The target was dodecin.

Target sequence: MTAVKIIKVLGTSTESWEDAAHEAVSEASKTVDNISGVEIRDHTAKVEDGSITEYKATVEVAFPVRDGS

Starting minibinder sequence: MELLMRLTFFSKGNKIKAEIYRDDDGNLRIKVKVESDDEDDEEEEKELEMTITFANGSVITTKFMAKNKQEVPITFEGAPSGIVNVSIQVLN

Here is the predicted structure of the unmutated complex.
Amino acid sequence: MTAVKIIKVLGTSTESWEDAAHEAVSEASKTVDNISGVEIRDHTAKVEDGSITEYKATVEVAFPVRDGS
Amino acid sequence: MELLMRLTFFSKGNKIKAEIYRDDDGNLRIKVKVESDDEDDEEEEKELEMTITFANGSVITTKFMAKNKQEVPITFEGAPSGIVNVSIQVLN
């Protein structure tokens, strides 16, 4: 059984939390392979003058790791 | 952290519970939980739309995904004071 590592990545977007999560996963994909799970753990939005100007998603990204290779 | 309100909504066969807080930094924090009448599908994600109307007339509408029976934490930094109305519905 392969161990699974979980990292937290912050994604941002002007459009939505889903787009922010996609940005986070895209960034994580640059350094890890075979992402097996993604979950948004926190949703933050910045509000200015009564409008949302930025969405932030804290994403947990899960991927398998090989120990002792 | 100060609890402002607890709300319950019903939408498309789902019960939606929301707890709304103001934190020590003045942020608006909302915890949303969706419970489907089909409790066997805990991994199904639902798209929710939340609309908040503030006393100054501002209206915030946003969408987010929620899994059945999972708490979804949301924070609005810089939100106006004074909530006049909150509505949450399932879109799918």

All structures and binding effects described here came from computer modelling and evaluation of the interfaces, and none was measured.

The first mutant carried T75K and ranked level with the starting design, which remained the template, the best design so far and the parent of the next mutant. Binder T75 lay in strand 7, where its backbone hydrogen-bonded to the target's H43 and A45 and it rested against the target's T44. Lysine kept all of this, and binder M65 gained a backbone hydrogen bond to the target's E18. Paired strands bond through main-chain atoms, which probably explains why such a different side chain was tolerated.

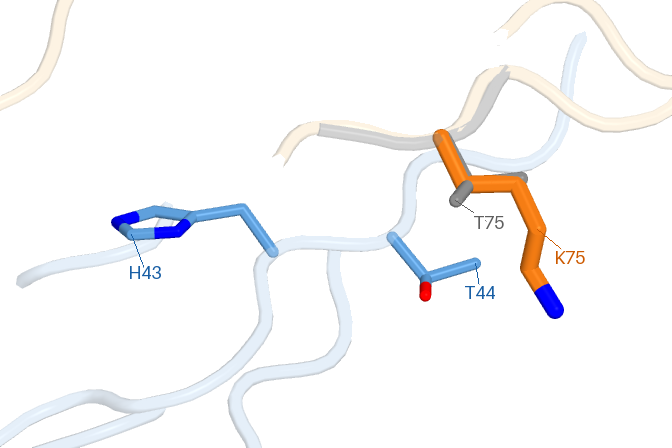
T75K beside the target's H43 and T44, with the old side chain in gray, the new one in orange and target residues in blue. These views use one predicted model apiece and draw its polar contacts as dashes; the text counts only contacts that most of the models share.

With E77R, predicted binding was far weaker, and the template was unchanged. Binder E77 continued the strand pairing, with backbone hydrogen bonds to the target's A45 and V47 and a contact with its T44. The mutant could not be placed reliably on the target, so its contacts were unknown. Reversing the charge near the target's positively charged K46 may have been unfavorable.

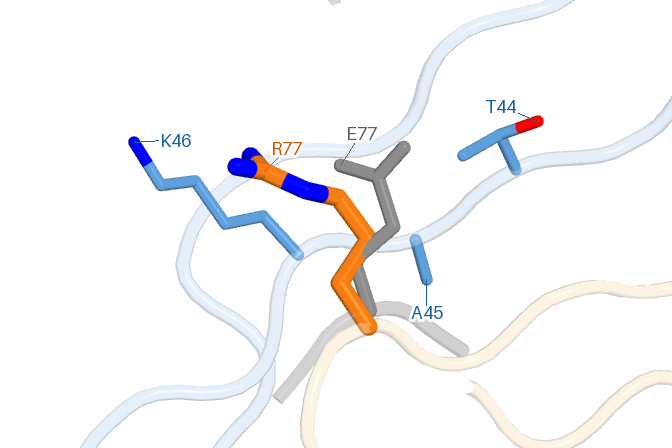
E77R, laid onto the earlier design's pose, with the target's T44, A45 and K46.

The replacement P73R was predicted to bind more tightly and became the template. Proline, in strand 7, had leaned against the target's D42 and hydrogen-bonded to its H43 through the backbone. Arginine kept the bonds to H43 but brought its positive charge near the target's R41, so these contacts did not explain the gain. Arginine generally suits a strand better than proline does, and the acidic D42 offered a possible partner.

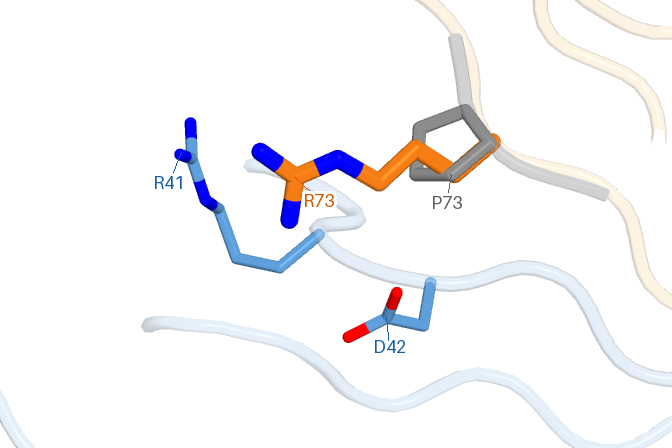
P73R with the target's R41 and D42.

S58T and M65R, made together in strand 6, ranked higher and were both carried forward. Binder S58 had only grazed the target's G50, whereas threonine settled against it, plausibly helped by its extra methyl group. Arginine at 65 lay against the target's E18 as methionine had, now offering an opposite charge, although no salt bridge was seen. Binder V72 lost its contact with the target's H43. Either replacement, or both, could have produced the gain.

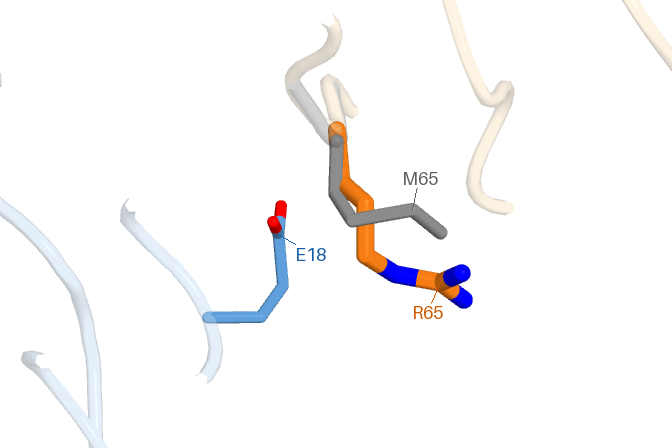
M65R with the target's E18.

N56D left predicted binding about the same and was not kept. Neither asparagine nor aspartate in this binder loop made lasting contact with the target, so the added negative charge presumably had little to act on.

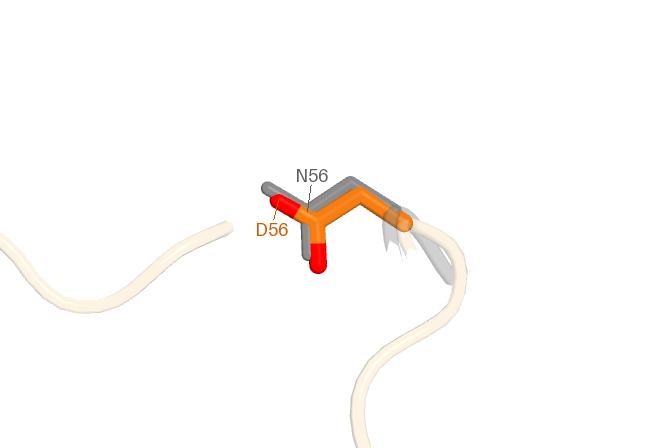
N56D, with no target residue close enough to be drawn.

The mutant combining Q70E and E77M was predicted to bind more weakly and was set aside. Binder Q70, in a loop, had brushed the target's I40, and glutamate there put a negative charge near the target's E39. Methionine at 77 preserved the contact with the target's T44 and the backbone bonds to its A45 and V47. Elsewhere, binder R65 gained a backbone hydrogen bond to the target's E18, and binder V72 met the target's H43 again. Repulsion from E39 was a plausible cost, as was losing the charge at 77, but the two could not be separated.

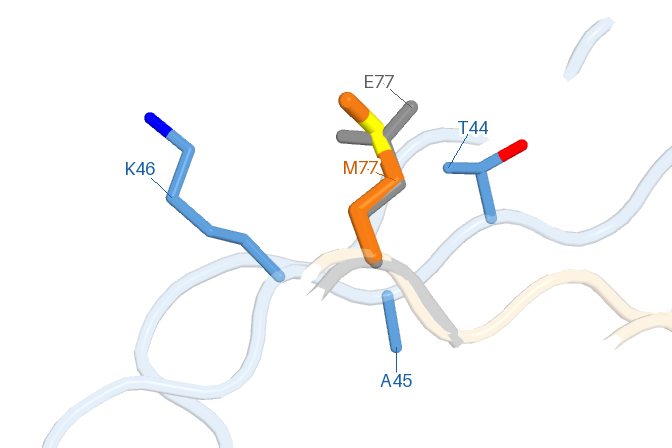
E77M with the target's T44, A45 and K46.

K17Y was predicted to be harmless but brought no advantage, so the template stayed. This binder position lay in strand 3, where neither lysine nor tyrosine engaged the target. Binder V72 again touched the target's H43, a contact that by itself seemed to count for little.

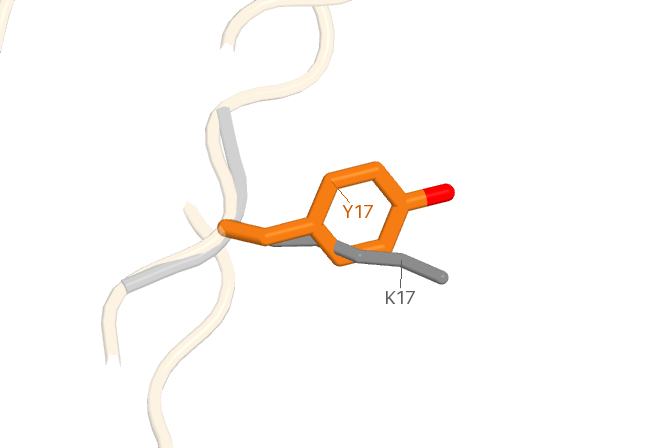
K17Y, with no target residue near enough to appear.

Together, I60Y and K67R made the design far less likely to bind, by the model, and both were discarded. Binder I60, in strand 6, had nestled against the target's hydrophobic V47 and I52, while tyrosine reached only V47. Loop residue K67 had made no persistent contact, but arginine formed a salt bridge with the target's E39, to which binder Q70 also gained a hydrogen bond. These new polar contacts did not rescue the mutant. The likelier culprit was a large, hydroxyl-bearing ring in a spot suited to an aliphatic side chain, though it was not tested alone.

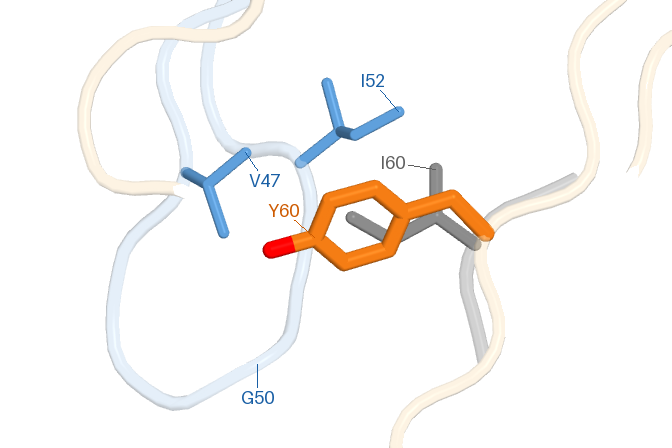
I60Y with the target's V47, G50 and I52.

Predicted binding was weaker for T62S with R73N, and the pair was dropped. Serine at 62, in strand 6, still touched the target's W17, with less nonpolar surface to offer than threonine. In the template, binder R73 had by now formed a salt bridge with the target's D42. Asparagine lost that bridge and part of the hydrogen bonding to the target's H43, although the main-chain pairing survived and binder V72 regained contact with H43. The losses at 73 offered the more visible explanation, but the smaller residue at 62 may have contributed.

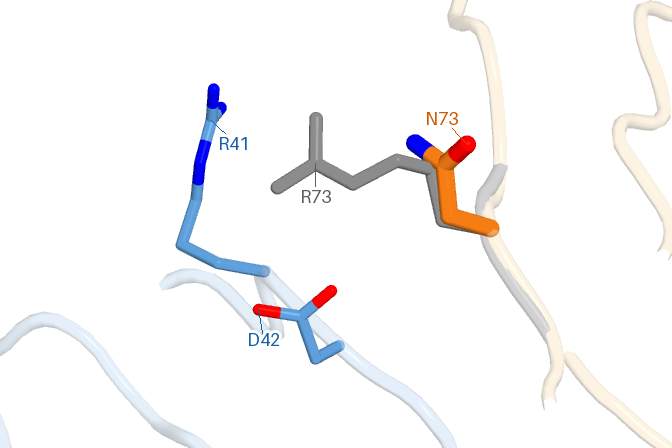
R73N with the target's R41 and D42.

G78H and A79L, in the loop after strand 7, ranked lower as a pair and were not retained. The original glycine and alanine had only skimmed the target's V47. Histidine now lay against the target's K46 and leucine against V47, and binder V72 touched the target's H43, but binder F76 lost its hold on V47. The bulkier loop may have displaced a more useful contact than those it added. Removing glycine could also have restricted the loop's shape.

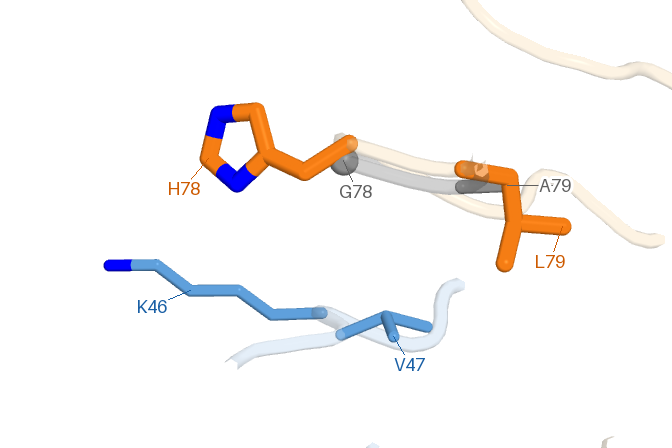
G78H and A79L with the target's K46 and V47.

The single replacement I74S was predicted to be harmful, so isoleucine stayed. Binder I74, in strand 7, had contacted both W17 and H43 of the target. Serine touched only W17, and the return of binder V72 to H43 did not compensate. The result suggested that this position needed enough nonpolar bulk to cover both rings.

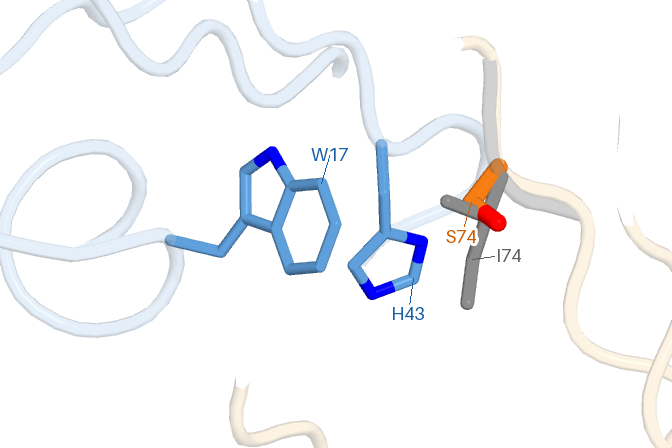
I74S with the target's W17 and H43.

A mutant with R73A and F76Y ranked far lower and was rejected. Alanine at 73 made only glancing contact with the target's D42 and H43, giving up the salt bridge and the backbone hydrogen bonds. Tyrosine at 76, also in strand 7, kept phenylalanine's contacts with the target's W17, A45 and V47. The loosened strand pairing could account for the drop, but so could a hydroxyl group pushed into a hydrophobic patch, and neither replacement was isolated.

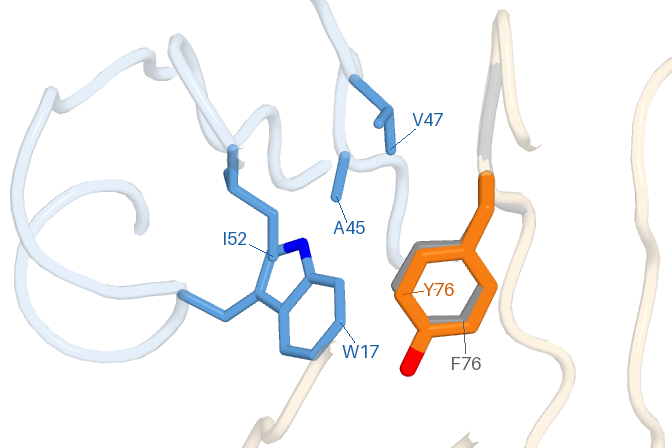
F76Y with the target's W17, A45, V47 and I52.

I74N was predicted to bind more weakly, leaving the template as it was. Asparagine still touched the target's W17 but exchanged isoleucine's packing against the target's H43 for a hydrogen bond. Around it, binder F64 reached H43 and binder Q70 bonded to the backbone of the target's I40. However, binder R73 lost a backbone hydrogen bond to H43, and binder E47 came near the target's similarly charged E18. Taken with the serine result, this suggested that position 74 favored a hydrophobic side chain even when a polar one found a bonding partner.

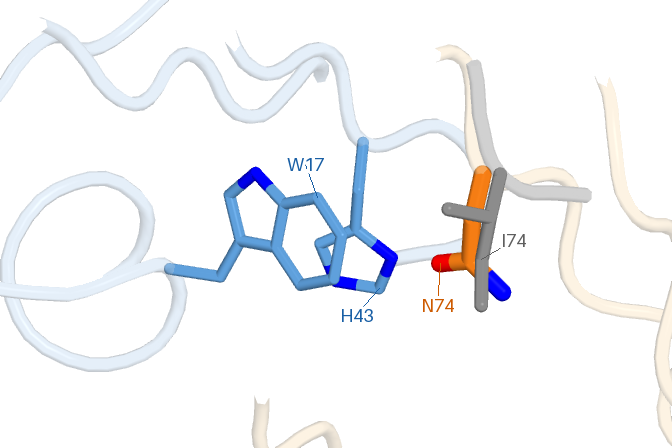
I74N with the target's W17 and H43.

For L7P with I60L, predicted binding was stronger, and this mutant became the template. Binder position 7 lay in a loop and stayed clear of the target as either residue. Leucine at 60 kept the contact with the target's V47 and touched its S51 in place of I52. Leucine branches farther from the backbone than isoleucine and may have fitted this surface better without tyrosine's bulk. An indirect effect of proline on the binder's fold was also possible, so the credit belonged to the pair.

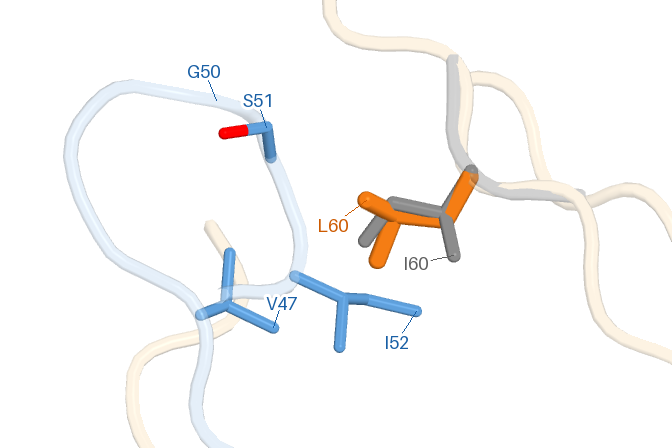
I60L with the target's V47, G50, S51 and I52.

T58Q combined with F76E was predicted to be very harmful and was not adopted. In the template, binder T58 sat against the target's G50, and binder F76 covered the target's W17, A45 and V47. The model found no dependable bound arrangement for the mutant. Placing a charged carboxylate where an aromatic ring had covered nonpolar groups was the most plausible cause, although the longer glutamine at 58 might also have interfered.

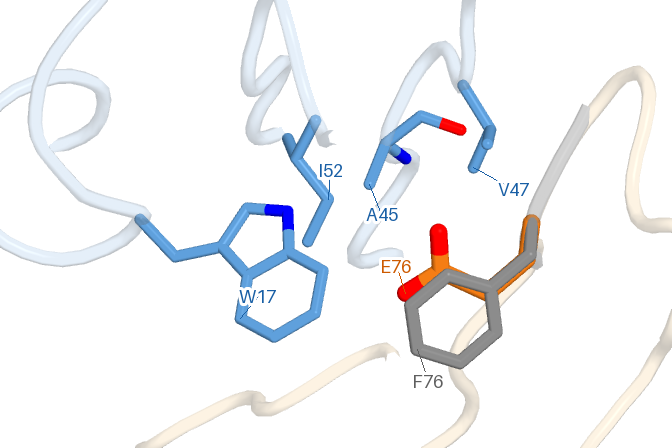
F76E, laid onto the earlier design's pose, with the target's W17, A45, V47 and I52.

Q70M made no appreciable difference to predicted binding, and glutamine was retained. In this template, the binder's Q70 only brushed the target's E39, and methionine made no lasting contact at all. Binder R73 was no longer near the target's R41, with no evident benefit. Position 70 appeared to be peripheral, at least for these uncharged side chains.

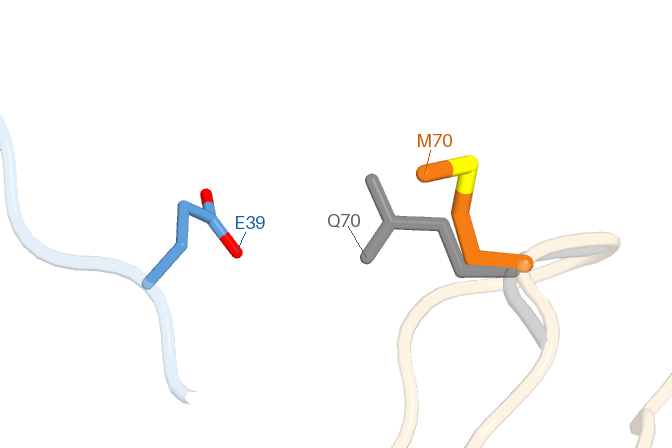
Q70M with the target's E39.

The best design overall was therefore the template carrying L7P, S58T, I60L, M65R and P73R. It ranked far higher than the starting design, and its interface was predicted with confidence.

Final sequence: MELLMRPTFFSKGNKIKAEIYRDDDGNLRIKVKVESDDEDDEEEEKELEMTITFANGTVLTTKFRAKNKQEVRITFEGAPSGIVNVSIQVLN

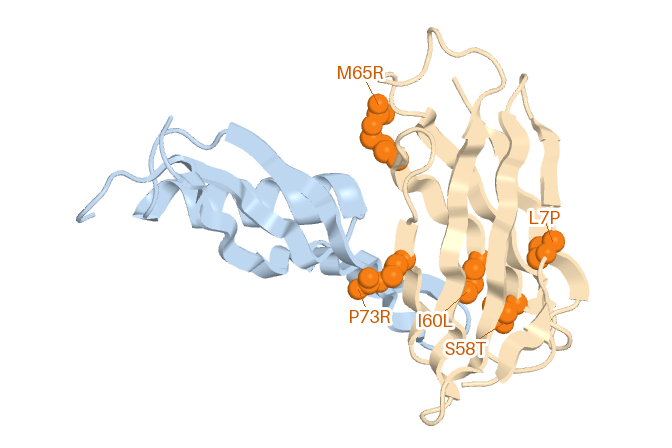
The whole final complex, with the target in pale blue, the binder in pale orange and the side chains that differ from the start as orange spheres.

The predictions favored a binder that paired strand 7 with dodecin's H43, A45 and V47, through backbone hydrogen bonds from binder positions 73, 75 and 77. Position 75 accepted threonine or lysine. Position 73 did best with arginine, which could form a salt bridge with the target's D42, and position 77 did best with glutamate.

Beside that pairing, the model favored hydrophobic cover for the target's W17, H43, A45 and V47, supplied by binder I74 and F76, with T62 and F64 also against W17. Along strand 6, the preferred design had leucine at 60 against the target's V47 and S51, threonine at 58 against its G50, and arginine at 65 beside its E18, though each of these arrived with another replacement.

The clearest things to avoid, by these predictions, were small polar residues at binder position 74 and arginine at 77. Evidence from paired replacements also argued against tyrosine at 60, tyrosine or glutamate at 76, losing the arginine at 73, added bulk at 78 and 79, and a negative charge near the target's E39.